# Mutating a nanobody against an AraC domain transcriptional regulator

The target is an AraC domain transcriptional regulator, possibly a single domain of it, from Eubacteriales Family XIII. Incertae Sedis.

Target sequence: MATLYDKNYELPKGCYGLTKPTYIVVTARIRAYPEFKRKIARIDDKSEINLTEDDILAKNCMQAFVDAIEAGTAWISEEYREPIWKYAIKHYEHGVTWEDIAEEYHYSSSHLRLQYVKFVYGVAFELGEII

Starting nanobody (both chains numbered sequentially): QVQLQESGGGLVQAGSSLRLACAATGSVSRIKLMGWYRQAPGKQRGMVAIINSRGRTKYADSVKGRFTISRDNAKNTVYLQMNSLKPEDTATYYCHASQFNFEGDTLSSVNYWGQGTQVTVSS

Backbone model:
Amino acid sequence: MATLYDKNYELPKGCYGLTKPTYIVVTARIRAYPEFKRKIARIDDKSEINLTEDDILAKNCMQAFVDAIEAGTAWISEEYREPIWKYAIKHYEHGVTWEDIAEEYHYSSSHLRLQYVKFVYGVAFELGEII
Amino acid sequence: QVQLQESGGGLVQAGSSLRLACAATGSVSRIKLMGWYRQAPGKQRGMVAIINSRGRTKYADSVKGRFTISRDNAKNTVYLQMNSLKPEDTATYYCHASQFNFEGDTLSSVNYWGQGTQVTVSS
């Protein structure tokens, strides 16, 4: 996919520790955010009698990813947080493209792609994938 | 609503230290990011240091190694310890806080600013 690894982009200043393998892994985790939210909600809907130790462990693990992904948004430049978040959540499951986001929010797609790299870097940092 | 109250500014000699404090009151449970920005006359307001709700910090290059941001969760207060102050650090320092709201594919935020506290560093 063109947006997963843009051949023509340069890493933004301060993102030099973001390797291609880390970008791929962290992007995959971001794409799973809607699934994590749905699975957590299903666990939360269980009665206490039906709640297993495996359910508690799974929820804690998925919640840690949710928390890190949300915290990663703080590293995006403020004016781009909304469009970057919408892309991140809707791209994989709903086919939303950078061109769709650029048209809706009136930004250039190249600026949006650079801000997305900041987001991926931020999430990697929150997950401990970058020191 | 969040209210931010800064304190700790002043006039000091180069090489001195100061500690700024910013106390947050009101709807503080949704604050995801707090930090300090500064603005010198004729300059744009710039980030100095930020800290998120998980304790992760970021600093402007010009202050790394000299300034430390920290948080006291019990008091909902962030601090900026400013060591080895230089005349170039002279500015009005503003406390900033952001509340984030995540609703599906929509992220919205509300920003709050303090009134500012003056830091003046004489040579």

All structures and binding effects described here are computed predictions, not experimental measurements.

## p.Lys32Tyr + p.Asn52Leu

The candidate p.Lys32Tyr + p.Asn52Leu comes out ahead of the starting nanobody in the prediction and becomes the working design. In CDR1, Lys32 had no stable contact, whereas tyrosine rests against target Glu70 and Ala71. In CDR2, position 52 trades a hydrogen bond to target Glu126 for packing against Trp75. Binder Arg56 also reaches that tryptophan but loses its salt bridge to Glu126. Added nonpolar contact plausibly outweighs the lost polar interactions.

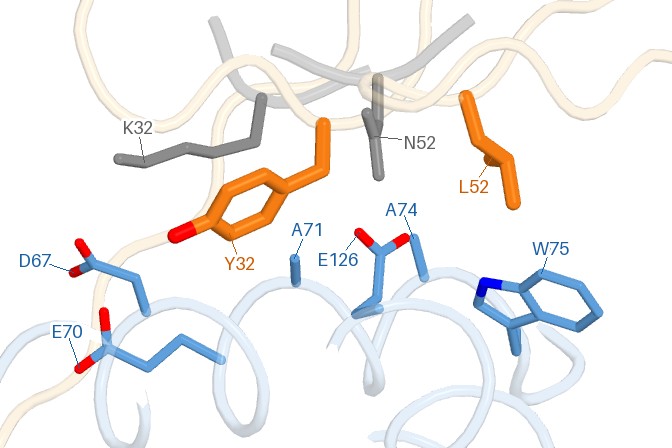
p.Asn52Leu and p.Lys32Tyr near target Glu70, Ala71, Trp75 and Glu126, with old side chains gray, new ones orange and target residues blue. Dashes in these pictures mark polar contacts in a single prediction; the description keeps to bonds found in a majority of the models.

## p.Leu33Ile + p.Arg56Val

Adding p.Leu33Ile + p.Arg56Val is predicted to boost binding, and both mutations are kept. Leu33 only grazed target Arg81, while isoleucine settles against Ala74. Valine retains the arginine's contacts with target Trp75 and Phe125, so a compact hydrophobic group seems sufficient beside these rings. Either mutation could supply the gain.

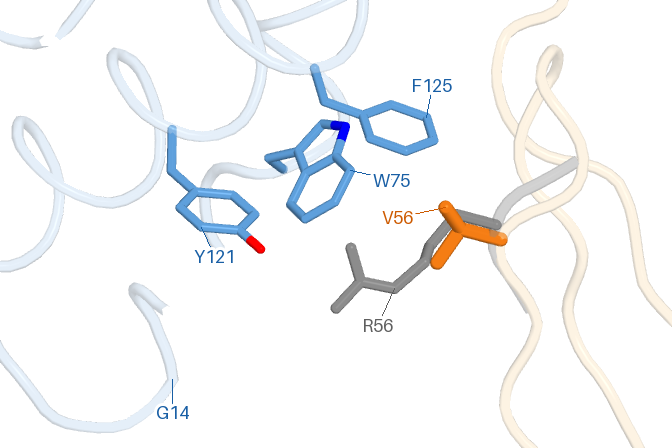
p.Arg56Val beside target Trp75 and Phe125.

## p.Gly104Asn + p.Leu107Val

With p.Gly104Asn + p.Leu107Val, the candidate ranks lower than the working design. These CDR3 mutations remove the hydrogen bond from Gly104's backbone to target Trp85 and shorten residue 107, which still touches target Arg81 and Trp85 but misses Thr73. Binder Asn111 also loses its hydrogen bond to target Glu78. Glycine may permit a loop shape that asparagine disfavors.

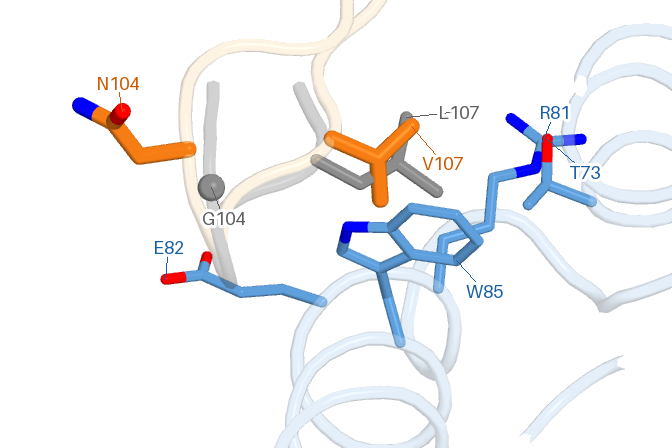
p.Leu107Val and p.Gly104Asn with target Thr73, Arg81 and Trp85.

## p.Arg30Lys + p.Arg54Ser + p.Phe100Tyr

The prediction for p.Arg30Lys + p.Arg54Ser + p.Phe100Tyr is essentially unchanged, so the working design stays. Lys30 forms a salt bridge with target Glu70, which arginine only brushed. Tyr100 keeps phenylalanine's packing on target Thr73, Ala74 and Arg81 and adds a hydrogen bond to Arg81. However, Ser54 gives up the salt bridge to target Glu126, and binder Asn111 loses its hydrogen bond. Gains and losses may cancel.

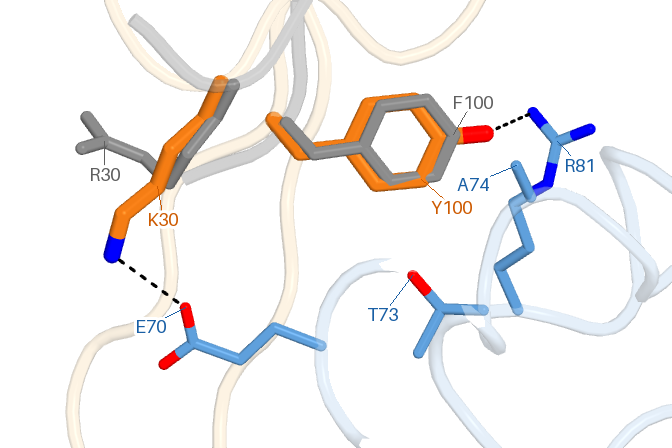
p.Phe100Tyr and p.Arg30Lys near target Glu70, Thr73, Ala74 and Arg81.

## p.Val56Ile + p.Leu107His

The pair p.Val56Ile + p.Leu107His is predicted to diminish binding and is dropped. Ile56 extends valine's contacts to target Tyr9 and Pro12, and His107 keeps leucine's packing while hydrogen-bonding to target Thr73. Binder Asn111 again lets go of target Glu78. The added contacts do not explain the decline, though partly burying a polar histidine could be costly.

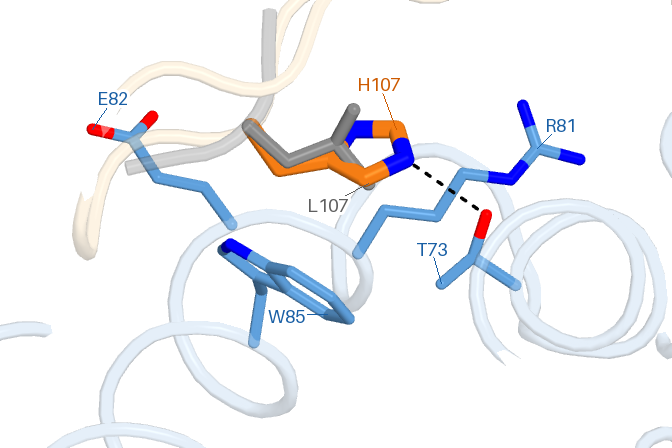
p.Leu107His among target Thr73, Arg81, Glu82 and Trp85.

## p.Ser98Tyr + p.Leu107Phe

Here p.Ser98Tyr + p.Leu107Phe falls far behind in the prediction. Ser98 hardly met the target, whereas tyrosine packs against and hydrogen-bonds to target Glu78. Phe107 keeps target Arg81 and Trp85 but exchanges Thr73 for Glu82. The bulkier rings may distort how CDR3 sits, although the contacts alone do not account for so large a drop.

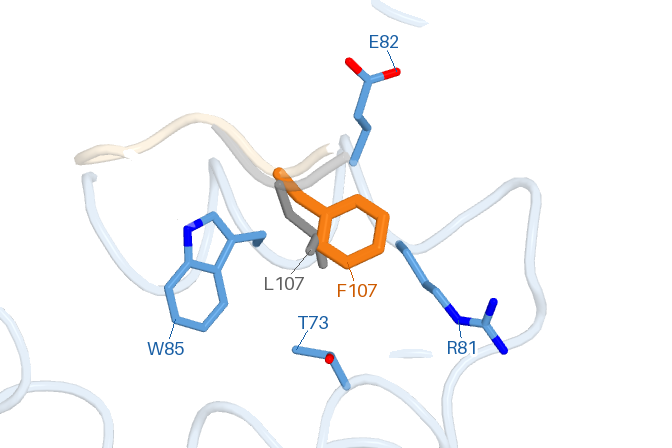
p.Leu107Phe with target Thr73, Arg81, Glu82 and Trp85.

## p.Arg30Glu + p.Tyr32Trp + p.Phe100Tyr

The combination p.Arg30Glu + p.Tyr32Trp + p.Phe100Tyr ranks far lower. No reliable binding arrangement emerges, so new contacts cannot be read. Glutamate at position 30 could repel target Glu70, and tryptophan may be too large for Tyr32's place against Glu70 and Ala71.

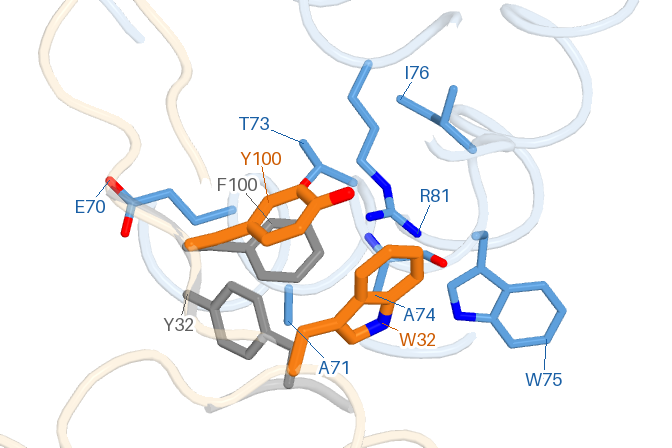
p.Tyr32Trp and p.Phe100Tyr overlaid on the earlier design's pose, near target Glu70, Ala71, Ala74 and Arg81.

## p.Phe100Tyr + p.Asp105Leu + p.Ser109Trp

Predicted binding is greatly diminished by p.Phe100Tyr + p.Asp105Leu + p.Ser109Trp. The nanobody shifts, leaving residue 100 without steady contact, while Trp109 leans on target Arg81. Asp105 had packed against target Ile89 and formed a salt bridge with Lys90; leucine instead meets target Tyr33, Pro34 and Lys37. Its backbone hydrogen-bonds to target Trp85, a role Gly104 loses. Removing the charge may release an anchor for the loop.

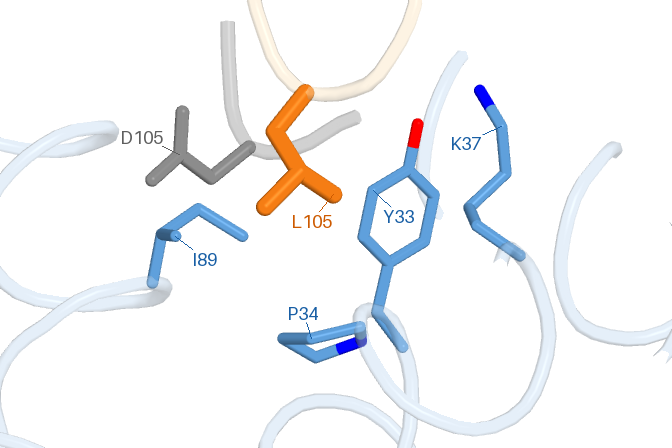
p.Asp105Leu near target Tyr33, Pro34, Lys37 and Ile89, with the old binder overlaid on the new pose.

## p.Ser98Ala + p.Phe100Tyr + p.Leu107Phe

The candidate p.Ser98Ala + p.Phe100Tyr + p.Leu107Phe comes out far behind in the prediction. Its placement is too uncertain to interpret. Phe100 and Leu107 both packed on target Thr73 and Arg81, so enlarging them together might crowd that shared surface.

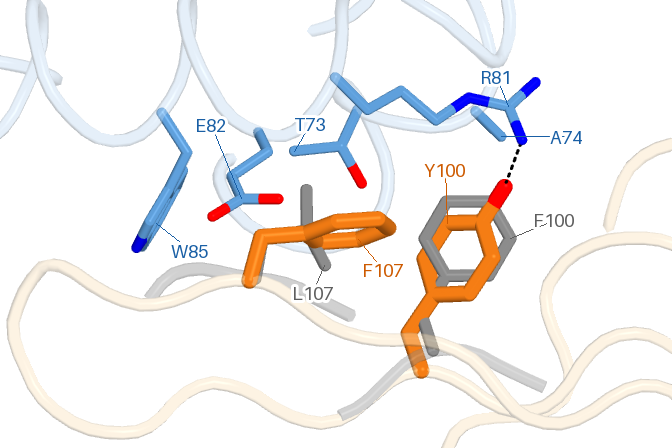
p.Leu107Phe and p.Phe100Tyr with target Thr73, Ala74, Arg81 and Trp85.

## p.Arg30Lys + p.Arg54Ser + p.Lys58Asn

With p.Arg30Lys + p.Arg54Ser + p.Lys58Asn, the candidate ranks higher and becomes the working design. Lys30 again pairs with target Glu70, and Ser54 retains contact with target Phe125 while abandoning Glu126. Neither residue at position 58 touches the target steadily. The first two mutations made no net difference alongside Tyr100, so keeping Phe100, introducing Asn58 or both may matter. Binder Asn111 also keeps its hydrogen bond this time.

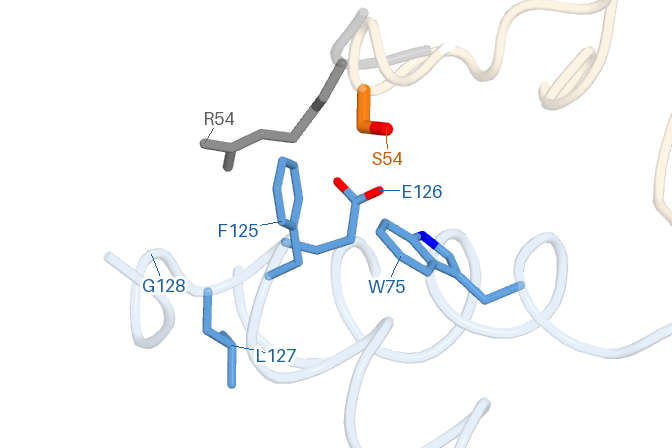
p.Arg54Ser near target Trp75, Phe125 and Glu126.

## p.Tyr32Asn + p.Leu52Ser + p.Leu107Lys

Introducing p.Tyr32Asn + p.Leu52Ser + p.Leu107Lys is predicted to diminish binding sharply. No dependable pose is found. Polar side chains replace packing residues in every CDR, probably weakening the fit against target Ala71, Trp75 and Trp85. Lysine might also be repelled by target Arg81.

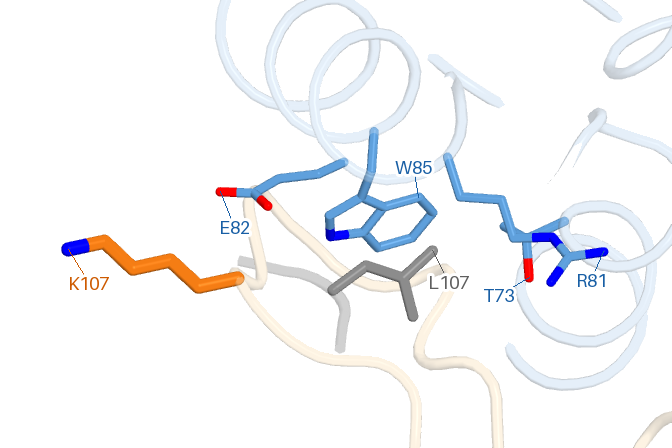
p.Leu107Lys overlaid on the earlier design's pose, beside target Thr73, Arg81 and Trp85.

## p.Leu52Tyr + p.Phe100Gly + p.Leu107Arg

The set p.Leu52Tyr + p.Phe100Gly + p.Leu107Arg also ranks far lower. The nanobody moves, Tyr52 and Gly100 make no lasting contact, and Arg107 merely grazes target Thr73. Binder Val56 leaves target Trp75 as well. Removing Phe100's ring and charging position 107 plausibly undo the packing around target Arg81.

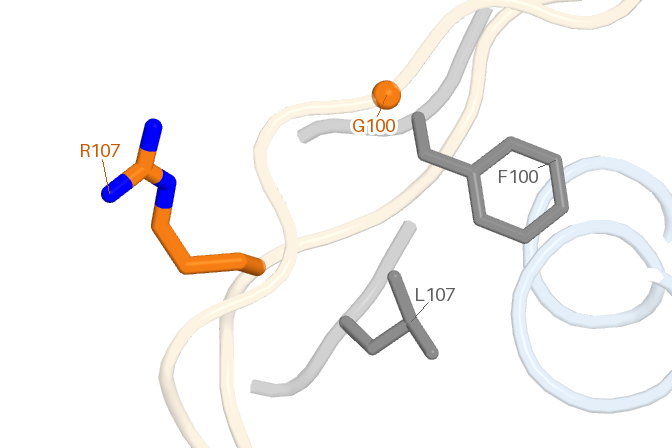
p.Leu107Arg and p.Phe100Gly, with the old binder overlaid on the new pose and no target residue close enough to draw.

## p.Leu52Pro + p.Ser54Asn

Next, p.Leu52Pro + p.Ser54Asn comes out behind in the prediction and is discarded. Proline gives up leucine's contact with target Trp75 and only skims Ala74. Asn54 reaches Trp75 while keeping target Phe125, but a polar amide is probably a poor substitute for leucine against that ring. Proline may also constrain CDR2.

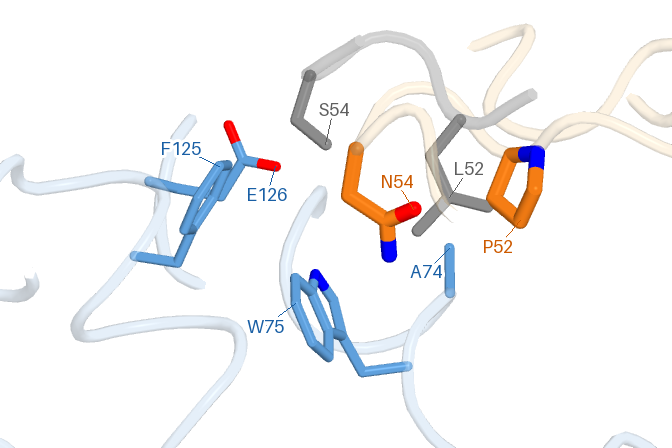
p.Ser54Asn and p.Leu52Pro near target Ala74, Trp75 and Phe125.

## p.Ile33Leu + p.Phe102Leu

Although chemically modest, p.Ile33Leu + p.Phe102Leu ranks far lower. The model cannot place this candidate confidently. Ile33 had rested on target Ala74, and Phe102 had spanned target Glu70, Thr73 and Trp85. Earlier designs docked with Leu33, which points tentatively to the missing aromatic ring as the larger problem.

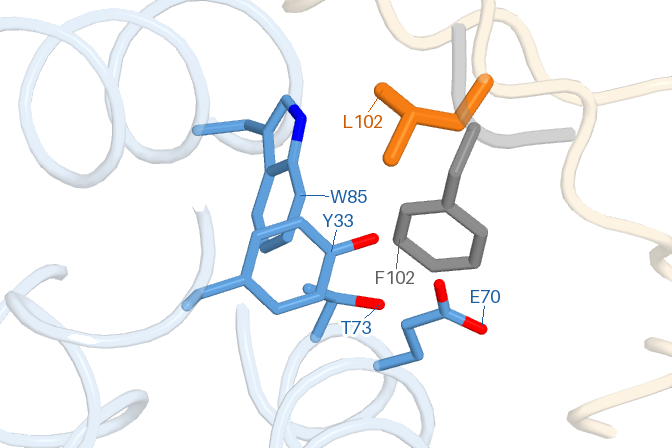
p.Phe102Leu overlaid on the earlier design's pose, among target Tyr33, Glu70, Thr73 and Trp85.

## p.Thr106Ala + p.Leu107Ile

The pair p.Thr106Ala + p.Leu107Ile ranks level with the working design and is not adopted. Residue 106 has only marginal contact with target Trp85 either way. Isoleucine preserves leucine's packing on target Thr73, Arg81 and Trp85 and adds Glu82, suggesting that this site accepts an aliphatic side chain of the same size.

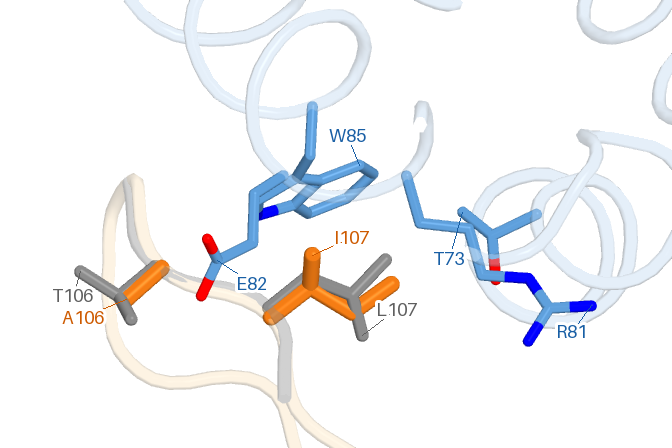
p.Leu107Ile and p.Thr106Ala with target Thr73, Arg81, Glu82 and Trp85.

## p.Tyr32Thr + p.Ser54Arg

A steep loss of binding is predicted for p.Tyr32Thr + p.Ser54Arg. Threonine loses tyrosine's packing on target Glu70 and Ala71 and scarcely reaches Ala74. Arg54 restores the salt bridge to target Glu126 and hydrogen-bonds to its backbone. Since earlier working designs carried Arg54, losing Tyr32 is the likelier cause.

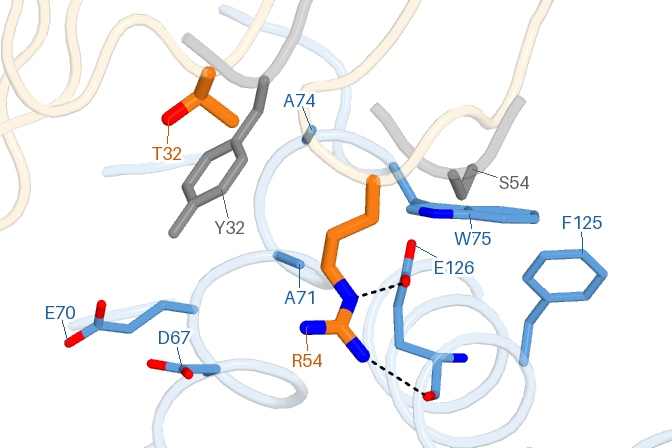
p.Ser54Arg and p.Tyr32Thr near target Glu70, Ala71, Ala74 and Glu126.

## p.Ser54Tyr + p.Asp105Met

The candidate p.Ser54Tyr + p.Asp105Met trails the working design in the prediction and is set aside. Tyr54 adds target Glu126 to serine's contact with Phe125. Met105 leaves target Ile89 and Lys90 for Pro34 and Lys37, and takes over Gly104's backbone hydrogen bond to target Trp85. This echoes Leu105 and supports an anchoring role for the aspartate's salt bridge.

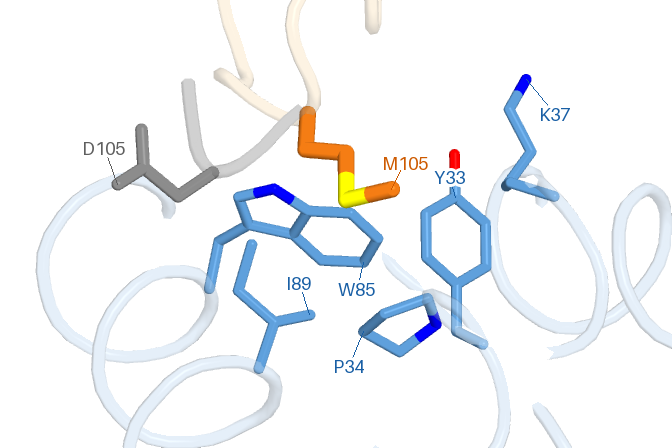
p.Asp105Met near target Pro34, Lys37, Trp85 and Ile89, with the old binder overlaid on the new pose.

## p.Phe100Ile + p.Phe102Tyr

With p.Phe100Ile + p.Phe102Tyr, the candidate ranks far lower. Ile100 retains target Ala74 and Arg81 but loses Thr73. Tyr102 keeps phenylalanine's packing and hydrogen-bonds to target Thr73 and the backbone of Glu70. The nanobody shifts, and binder Ser54 and Ser109 gain hydrogen bonds too. These apparently cannot compensate for the altered fit.

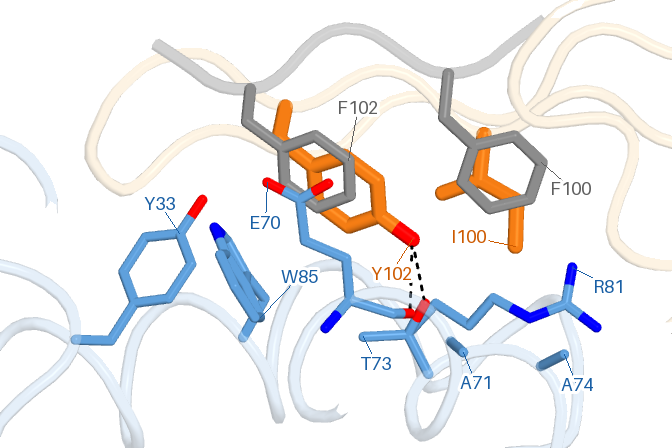
p.Phe102Tyr and p.Phe100Ile with target Glu70, Thr73, Ala74, Arg81 and Trp85.

## The resulting design

The best design carries p.Arg30Lys + p.Lys32Tyr + p.Leu33Ile + p.Asn52Leu + p.Arg54Ser + p.Arg56Val + p.Lys58Asn. It ranks far higher than the starting nanobody and has a confidently predicted interface, with CDR3 unchanged.

Final sequence: QVQLQESGGGLVQAGSSLRLACAATGSVSKIYIMGWYRQAPGKQRGMVAIILSSGVTNYADSVKGRFTISRDNAKNTVYLQMNSLKPEDTATYYCHASQFNFEGDTLSSVNYWGQGTQVTVSS

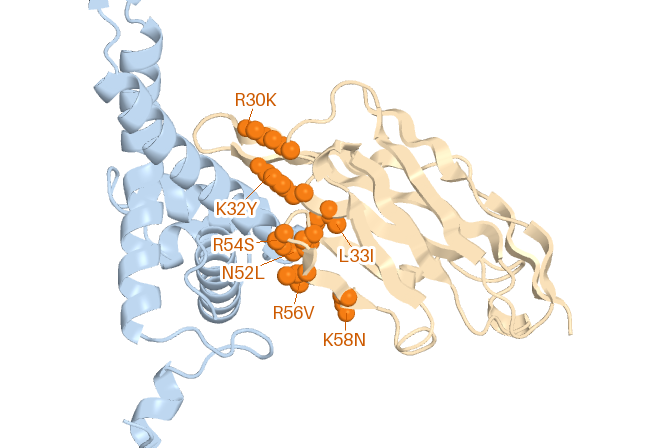
The whole final complex, with the target pale blue, the binder pale orange and side chains that differ from the start as orange spheres.

## What this target wants from a binder

The predictions favor close, largely nonpolar packing on the target's helices, although every candidate combines mutations, so individual preferences remain inferences. In CDR1, they favor Tyr32 over target Glu70 and Ala71, Ile33 against Ala74, and positively charged Lys30 beside Glu70. In CDR2, they favor aliphatic Leu52 and Val56 against target Trp75, with Val56 and small Ser54 meeting Phe125. A salt bridge to target Glu126 appears dispensable.

In CDR3, the predictions favor phenylalanines at 100 and 102 and leucine or isoleucine at 107, together covering target Thr73, Ala74, Arg81 and Trp85. They also favor keeping the polar links from binder Gly104's backbone to target Trp85, Asp105 to Lys90, and Asn111 to Glu78.

The changes to avoid, on these predictions, are replacing Tyr32 or either phenylalanine, putting aromatic or charged side chains at 107, and exchanging Asp105 for a hydrophobic residue. Extra hydrogen bonds alone are a poor guide, since several candidates gain them and still rank lower.